The target was the Doc toxin (Death on curing protein) from Alphaproteobacteria.

Target sequence: MNKYSYRIRPQADADLDNHAQVIAGDNLEVALRLYDRAQETYEMLCEMPHMGVLHNSPKPELVAVRYLPIKDFLRYLVFYRITDRTIDIIRVLHSRMDRDGWL

Starting nanobody, numbered sequentially along its chain: EVQLVESGGGLVQPGGSLTLSCAASGFTIRGLYIAWYRQAPGKKRELVAGINPDRNPDYMDSVKGRFTISRDNAKNSVYLQMNSLRAEDTAVYYCATLLQIPVGGGYDDFAYLWGQGTLVTVSS

The predicted pose of the binder on its target:
């Protein structure tokens, strides 16, 4: 029984779609698995909200943003914030992207 | 060499208590989320509890109120106090963390680091 729920921002859904499209160019099965692993990661965050690494940024709007990799896709990072009892999924960025530029 | 080493497992009767320890060497746990997992025979490994650098704990529902996770950064260790143990708590318990590994150009990869495990048996 989860005490938290999650909400996915439209940009995070678009991020995941873009990553999956790039992967699908080489392997459709892997692209589909990215969606499954992302879902599992969001659900795990509802059980373990503090698991993400705190994102260190001087920007006030990024206070309390956390991140951790998608299960089995360790180069794809879920950025989220905890608000009340909601895991707010903000972005899904590749580890080689400039986080400060995209957040 | 970097490693996590669990200790404190053993045989205990139902309703009993054990304290597990997870000692890190070759790196500091300061700044890391450390988690306890367990794996019962024939089951998938499951996340039990975790604790972040600010000492905010997370627990799976079935252990809330019975288990307490804590950390001691000066001793580079994490502890799991297990009370009111039940037969279903029988498992090999592992501590684990995600390490950030620099790959150059301002990027990091993540890699899991696991301990070898310590056996907890709850039996009459």
């Amino acid at each position: 029984m989860n005490k938290y729920s999650y909400r996915i921002r439209p940009q995070a859904d678009a991020d995941l779609d873009n990553h999956a499209q790039v992967i699908a160019g080489d392997n459709l099965e892997v692209a589909l698995r990215l969606y499954d692993r992302a879902q599992e990661t969001y659900e795990m965050l509802c059980e373990m909200p503090h698991m993400g690494v705190l994102h260190n940024s001087p920007k006030p709007e990024l206070v309390a943003v956390r991140y951790l990799p998608i299960k089995d896709f360790l180069r794809y990072l879920v950025f989220y914030r905890i608000t009340d009892r909601t895991i707010d999924i903000i972005r899904v960025l590749h580890s080689r992207m400039d986080r400060d530029g995209w957040l | 060499e970097v490693q996590l080493v669990e200790s404190g497992g053993g045989l205990v009767q139902p309703g009993g208590s054990l304290t597990l320890s997870c000692a890190a060497s070759g790196f500091t746990i300061r700044g890391l989320y450390i988690a306890w997992y367990r794996q019962a025979p024939g089951k998938k490994r499951e996340l039990v509890a975790g604790i972040n650098p600010d000492r905010n704990p997370d627990y799976m529902d079935s252990v809330k109120g019975r288990f307490t996770i804590s950390r001691d950064n000066a001793k580079n260790s994490v502890y799991l106090q297990m009370n009111s143990l039940r037969a279903e708590d029988t498992a090999v318990y592992y501590c684990a963390t995600l390490l950030q590994i620099p790959v150059g150009g301002g990027y990091d990869d993540f890699a899991y680091l696991w301990g070898q495990g310590t056996l907890v048996t709850v039996s009459s």

All structures and binding outcomes described here were computed rather than measured.

The first mutant, Tyr107→Glu in the binder's CDR3, was predicted to impair binding relative to the starting design, which remained the incumbent. The tyrosine had rested against target Ser95 and Arg96 and hydrogen-bonded to the Arg96 backbone. With glutamate, no reliable bound arrangement emerged, suggesting that a negative charge near the arginine could not replace the ring's packing.

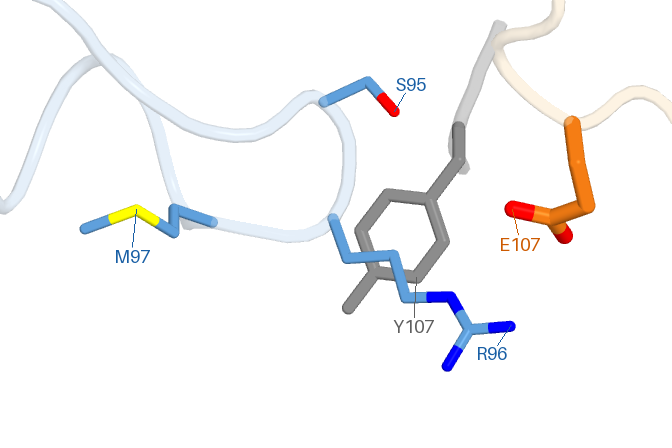
Tyr107→Glu, with the old side chain in gray, the new one in orange and target Ser95, Arg96 and Met97 in blue. The close-ups each come from a single predicted structure, whose polar contacts are dashed; some don't hold up in repeat predictions, and the text doesn't count them.

Gln100→Arg, also in CDR3, left predicted binding essentially unchanged and was not kept. The glutamine had formed a hydrogen bond to target Tyr67, whereas the longer arginine only grazed that residue. The bond therefore seemed to contribute little.

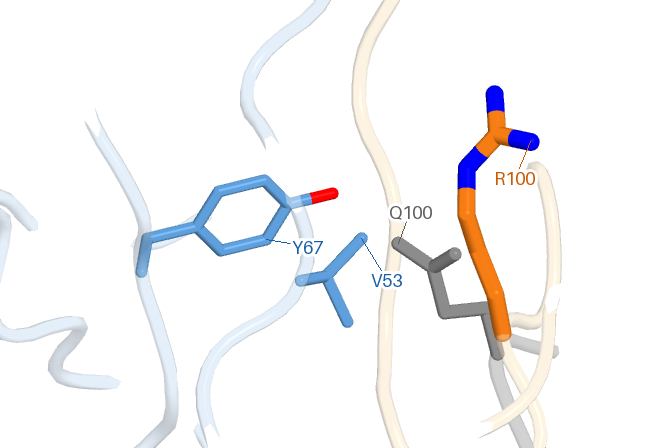
Gln100→Arg beside target Val53 and Tyr67.

In CDR2, Asn52→Tyr was predicted to impair binding severely and was discarded. The asparagine had sat against target His50, and the mutant could not be placed with confidence. A bulky aromatic ring may have been too much for the space beside the histidine.

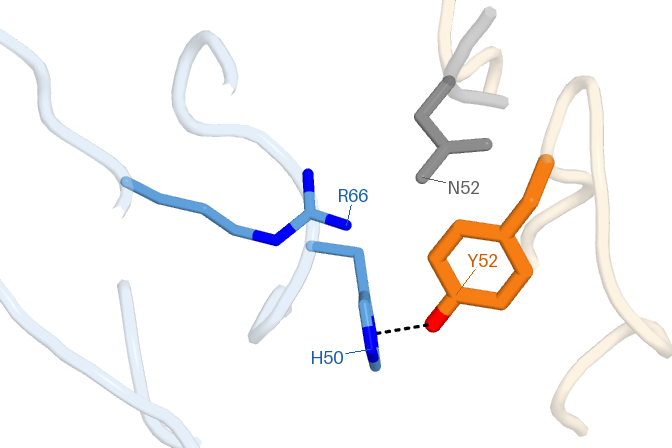
Asn52→Tyr with target His50 and Arg66.

The next mutant combined Asn52→His and Tyr59→Trp in CDR2 with Phe110→Asp in CDR3, and was rejected with a large predicted loss of binding. In the incumbent, Asn52 met target His50, Tyr59 brushed target Glu47 and Met48, and Phe110 lay on a patch formed by target Tyr67, Pro69, Leu74 and Leu77. The mutant gave no dependable complex. Placing a carboxylate on that nonpolar patch was a plausible cause, although the three edits could not be separated.

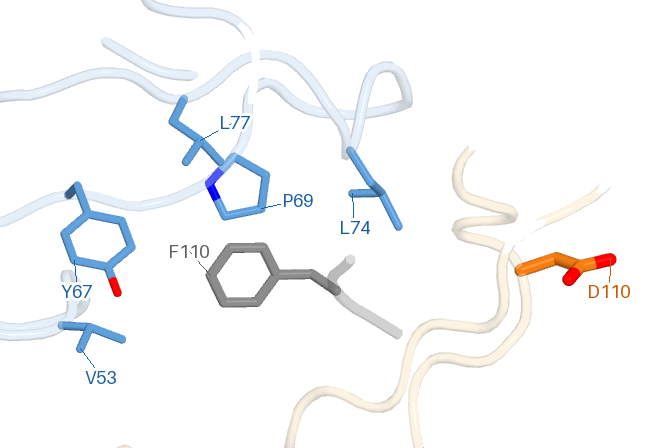
Phe110→Asp laid onto the incumbent's pose, among target Val53, Tyr67, Pro69, Leu74 and Leu77.

Asp58→Ile in CDR2, with Asp109→Ser and Phe110→Pro in CDR3, was predicted to impair binding greatly, so the incumbent stood. Binder Asp58 had packed against target Met48 and His50, hydrogen-bonding to both the backbone and side chain of the histidine, while binder Asp109 had formed a salt bridge with target Arg75. The edits removed two carboxylates and an aromatic ring, and any of these losses might explain why the binding mode became uncertain.

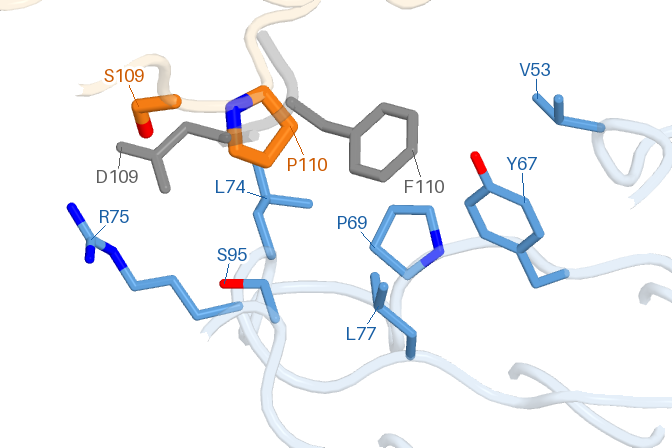
Phe110→Pro and Asp109→Ser laid onto the incumbent's pose, near target Tyr67, Pro69, Leu74, Arg75 and Leu77.

Together, Asp58→Leu, Tyr107→Trp and Phe110→Met were predicted to impair binding sharply, and none was kept. No convincing pose was found. Leucine could not make the aspartate's hydrogen bonds to target His50, tryptophan needed more room by target Ser95 and Arg96, and methionine replaced a flat ring with a flexible chain. Hydrophobic character alone was apparently insufficient across these sites.

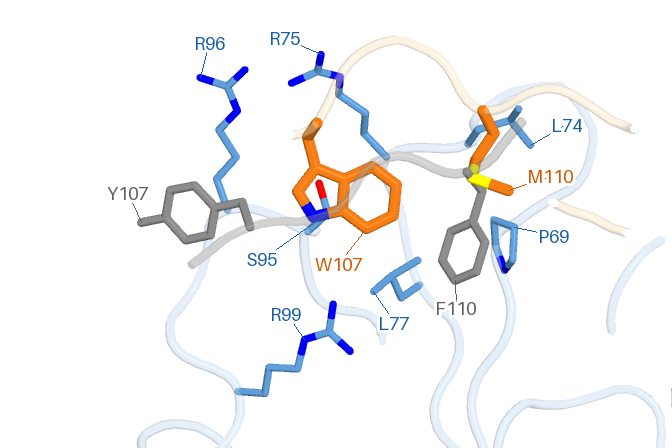
Phe110→Met and Tyr107→Trp overlaid on the incumbent's pose, with target Pro69, Leu74, Leu77, Ser95 and Arg96.

The CDR1 edit Tyr33→Leu made little difference to predicted binding, and the incumbent retained its tyrosine. That ring had touched target His50 and Met51, whereas leucine reached only Met51. Nearby, binder Asn52 exchanged its packing on His50 for a hydrogen bond to that residue's backbone. A smaller nonpolar side chain thus appeared adequate, perhaps helped by this adjustment.

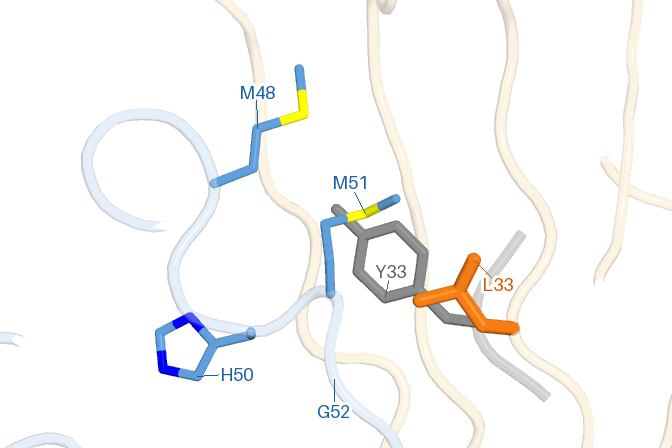
Tyr33→Leu next to target Met48, His50, Met51 and Gly52.

Tyr59→Ala in CDR2 was predicted to impair binding and was set aside. The tyrosine had made only glancing contact with target Glu47 and Met48, yet without it the complex was poorly defined. The contacts did not explain this result; the ring may have supported the binder's own structure.

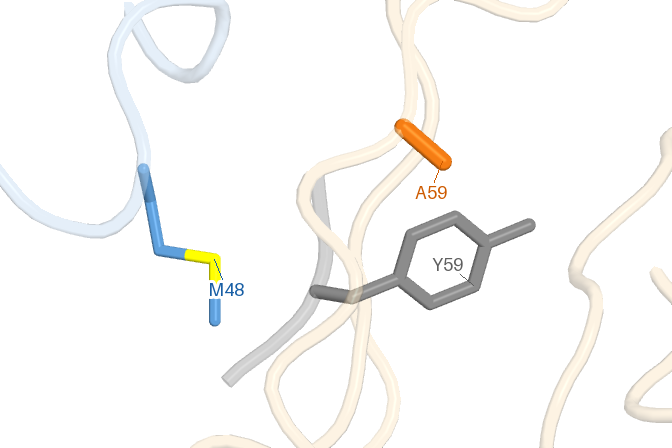
Tyr59→Ala laid onto the incumbent's pose, near target Met48.

For Asp58→Tyr with the CDR3 edits Asp108→His and Phe110→Trp, the prediction was greatly impaired binding, and the incumbent stayed. Binder Asp108 had scarcely reached target Ser95, but positions 58 and 110 had each fitted against several target residues. Enlarging both may have crowded the interface, although the mutant yielded no trustworthy structure in which to check this.

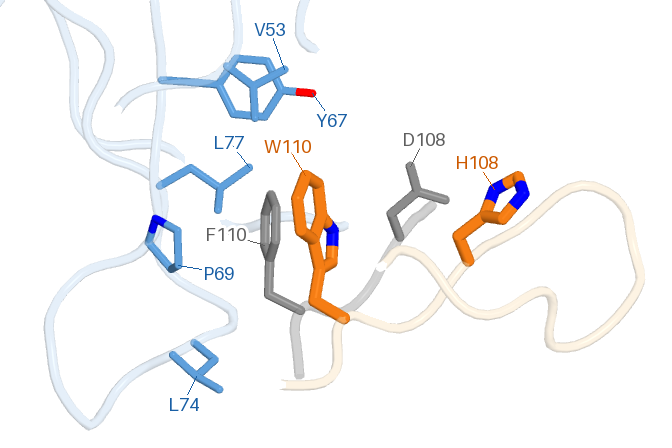
Phe110→Trp and Asp108→His overlaid on the incumbent's pose, with target Val53, Tyr67, Pro69, Leu74 and Leu77.

A mutant carrying Asn52→Glu in CDR2 with Val103→Asp and Tyr107→Gln in CDR3 was predicted to bind about as well as the incumbent and did not replace it. Glu52 formed a salt bridge with target Arg66 in place of the His50 contact. Asp103 had no stable partner, where valine had skimmed target Arg96, and Gln107 gave up the tyrosine's contacts for a faint touch on target Arg75. The pose also shifted: binder Tyr37 engaged target Glu47 and Met48, and binder Asp61 paired with target Arg85, while some earlier packing on Met48 and His50 disappeared. Gains and losses may have cancelled.

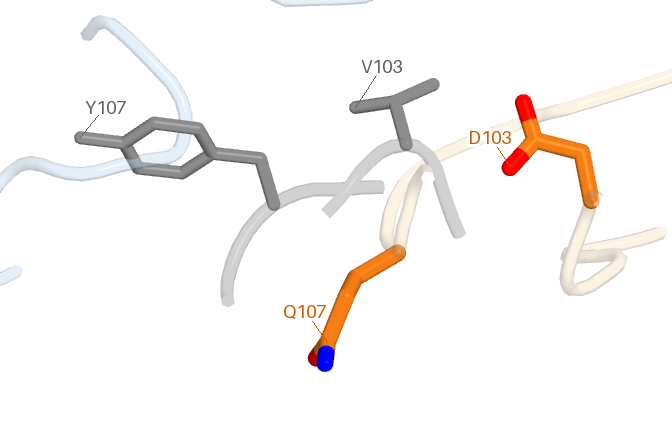
Tyr107→Gln and Val103→Asp, with the old binder laid onto the new pose and no target residue close enough to be drawn.

Tyr112→Ala in CDR3 was predicted to impair binding severely and was dropped. The tyrosine had covered target Leu74, part of the patch also occupied by binder Phe110. The alanine mutant had no well-defined pose, which suggested that a methyl group was too small to shield this nonpolar surface.

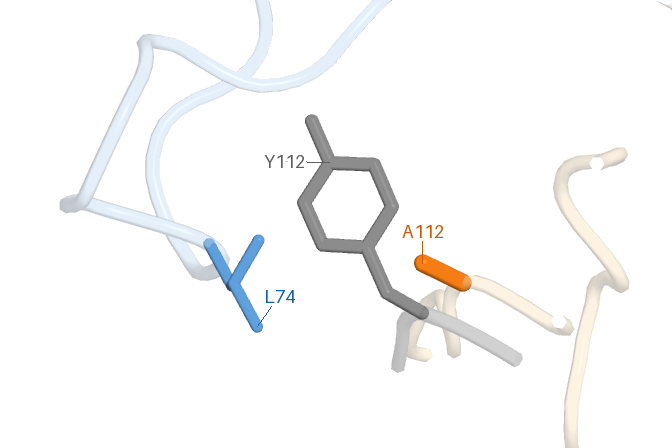
Tyr112→Ala beside target Leu74.

With Tyr107→Ser, predicted binding was impaired, and the incumbent was unchanged. Serine kept a hydroxyl but lacked the ring that had lain along target Ser95 and Arg96, and the mutant could not be positioned reliably. As with glutamate, the loss of packing surface was a likely cause.

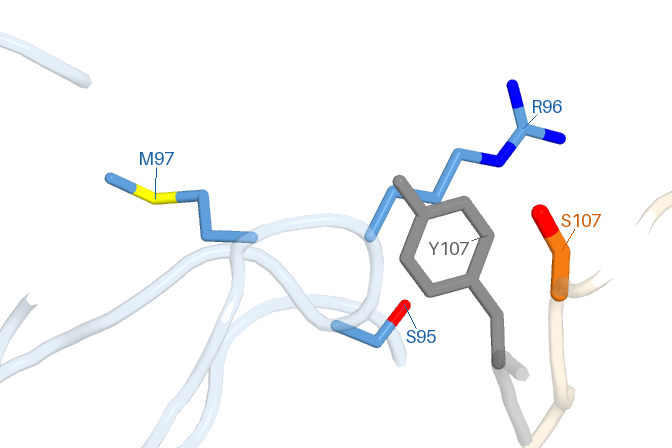
Tyr107→Ser with target Ser95, Arg96 and Met97.

The combination of Tyr33→Trp, Asp58→Trp and Phe110→Tyr was predicted to impair binding greatly and was not retained. It introduced two large indole rings around target His50, removed the carboxylate bonded to that histidine, and added a hydroxyl at the nonpolar patch around target Pro69. No credible complex resulted, and the effect could not be assigned to one edit.

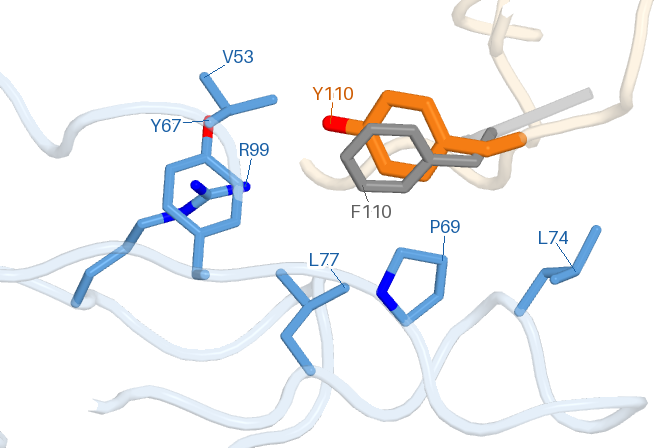
Phe110→Tyr laid onto the incumbent's pose, among target Val53, Tyr67, Pro69, Leu74, Leu77 and Arg99.

On its own, Asp58→Gln was predicted to impair binding sharply, so the aspartate stayed. Glutamine can form hydrogen bonds, but it is longer and uncharged, and the mutant's placement was uncertain. The bonds to target His50 probably depended on the aspartate's short reach, its charge or both, consistent with the losses in every combined mutant that had replaced it.

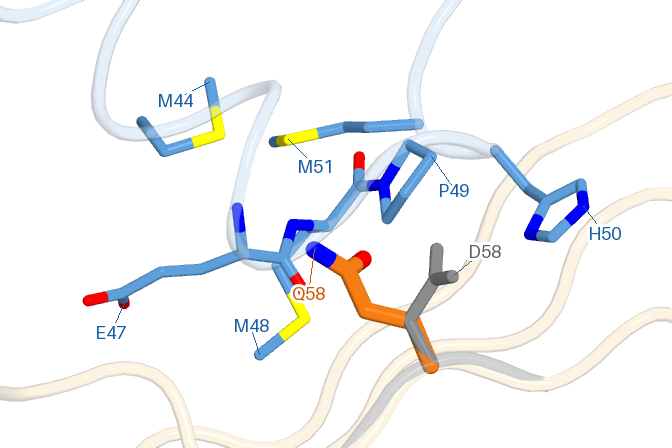
Asp58→Gln overlaid on the incumbent's pose, near target Met48, Pro49, His50 and Met51.

Asp109→Glu in CDR3 was predicted to improve binding, and this mutant became the incumbent. The salt bridge to target Arg75 persisted, and binder Asp58 gained packing against target Pro49. The extra methylene may have let the charges pair while the rest of the binder settled more comfortably.

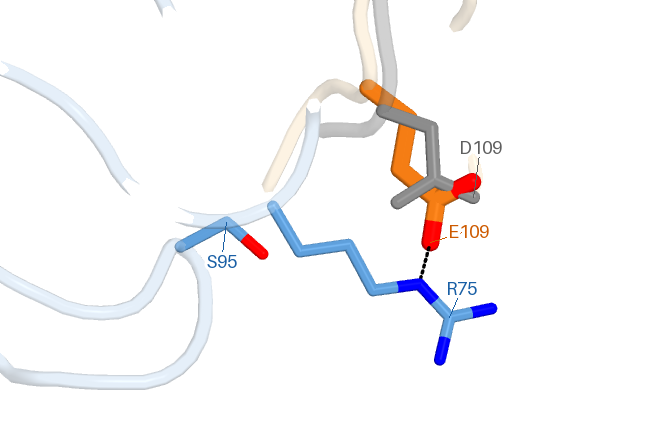
Asp109→Glu with target Arg75 and Ser95.

Leu32→Asn in CDR1, with Val103→Arg and Tyr107→Phe in CDR3, was predicted to improve binding, and all three edits were carried forward. Position 32 had no lasting target contact before or after. Arg103 packed against target Arg96 despite their like charges, where valine had made no stable contact.

The largest change was at binder position 107. Tyrosine had packed and hydrogen-bonded at target Arg96, whereas phenylalanine lay among target His55, Leu77, Phe79 and Leu103, with a backbone-to-backbone hydrogen bond to target Ser95. Binder Gln100 also traded its bond to target Tyr67 for packing on target Val53, and binder Glu109 gained a salt bridge to target Arg96. Losing the hydroxyl plausibly let the ring enter a nonpolar site, but no mutant isolated that edit.

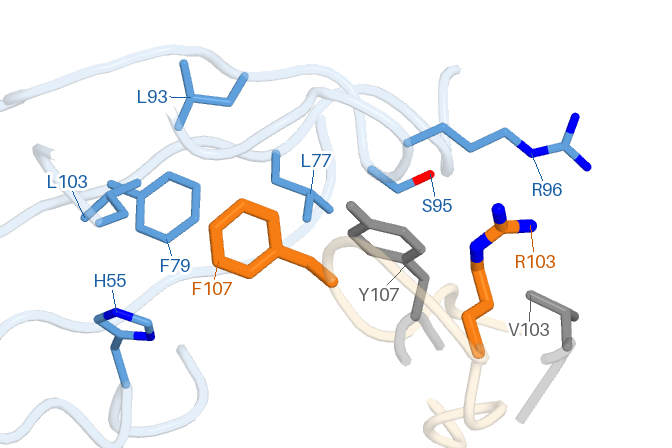
Tyr107→Phe and Val103→Arg among target His55, Leu77, Phe79, Leu93, Ser95, Arg96 and Leu103.

Asn56→Arg and Pro57→Leu in CDR2, with Arg103→Tyr in CDR3, were predicted to impair binding and were not adopted. Arg56 preserved the packing on target His50 but brought a positive charge near target Arg66. Position 57 still only grazed His50, and Tyr103 lost the contact with target Arg96. Binder Met60 came away from target Glu47 and Met48, while binder Asn52 switched from packing on His50 to bonding with its backbone. Repulsion and lost packing may have outweighed a new salt bridge between binder Asp54 and target Arg66.

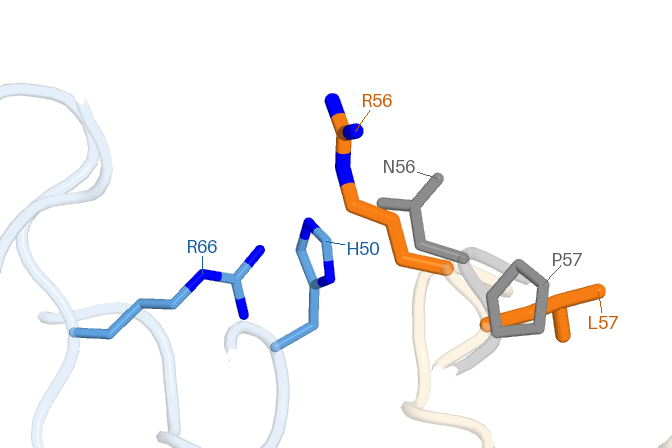
Asn56→Arg and Pro57→Leu beside target His50 and Arg66.

The CDR2 edit Asn52→Asp was predicted to improve binding greatly and entered the incumbent. Aspartate, nearly identical to asparagine in shape, kept the contact with target His50 and added a salt bridge to target Arg66. Elsewhere, binder Phe107 lost contact with target His55, and binder Glu109 lost its bridge to target Arg96. A short acid seemed to suit the site because it served both neighbours, whereas glutamate, in its combined mutant, had reached Arg66 without retaining His50.

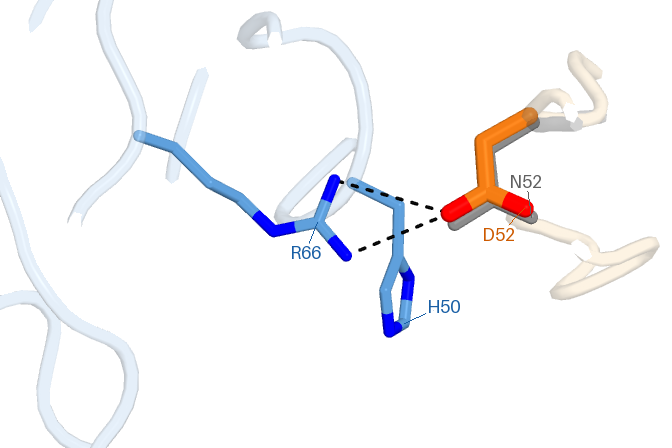
Asn52→Asp with target His50 and Arg66.

In the same loop, Asn56→Ser was predicted to impair binding severely and was rejected. Serine still packed against target His50, as asparagine had. Binder Met60 lost its contact with target Glu47, and binder Glu109 regained the bridge to target Arg96. These modest changes did not account for so large an effect.

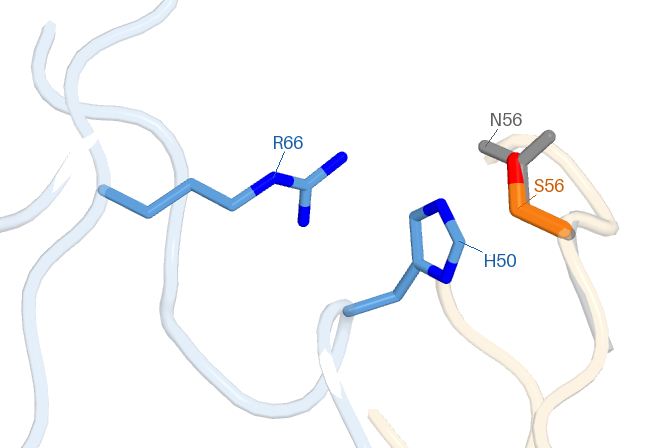
Asn56→Ser with target His50 and Arg66.

The best design overall carried Leu32→Asn, Asn52→Asp, Val103→Arg, Tyr107→Phe and Asp109→Glu. It was predicted to bind far better than the starting nanobody, and its interface was modelled with confidence.

Final sequence: EVQLVESGGGLVQPGGSLTLSCAASGFTIRGNYIAWYRQAPGKKRELVAGIDPDRNPDYMDSVKGRFTISRDNAKNSVYLQMNSLRAEDTAVYYCATLLQIPRGGGFDEFAYLWGQGTLVTVSS

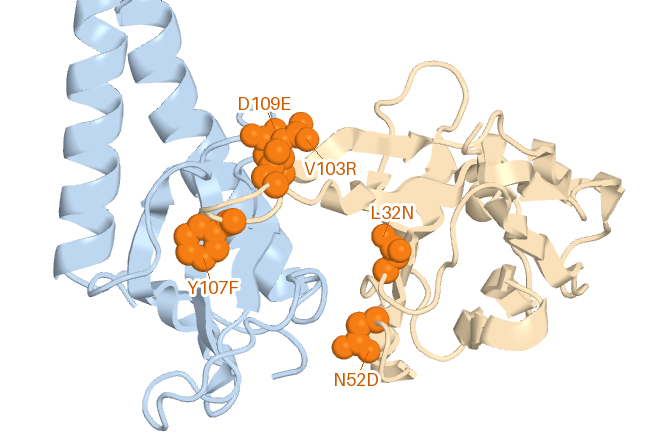
The whole final complex, with the target in pale blue, the binder in pale orange and the side chains that differ from the start as orange spheres.

Taken together, the predictions favored a binder that met this target with short polar side chains in CDR2 and aromatic rings in CDR3. Around target His50, they favored binder Asp58 for its hydrogen bonds, Asp52 for packing combined with a salt bridge to target Arg66, and asparagine at position 56. Binder Tyr59 was worth keeping despite its slight contact, while positions 33 and 100 tolerated leucine and arginine, respectively.

In CDR3, the predictions favored Phe110 over target Val53, Tyr67, Pro69 and Leu77, Tyr112 over target Leu74, and Phe107 against target Leu77, Phe79 and Leu93, although the evidence for both phenylalanines came from combined edits. Glutamate was preferred to aspartate at binder position 109, even though its salt bridges were not among the contacts of the final model. The changes to avoid, on these predictions, were replacing Asp58, placing a bulky ring at 52, shortening Asn56 to serine, trimming Tyr59 or Tyr112 to alanine, and putting serine or glutamate at 107. Less certainly, they also argued against altering Phe110 or bringing positive charge near target Arg66.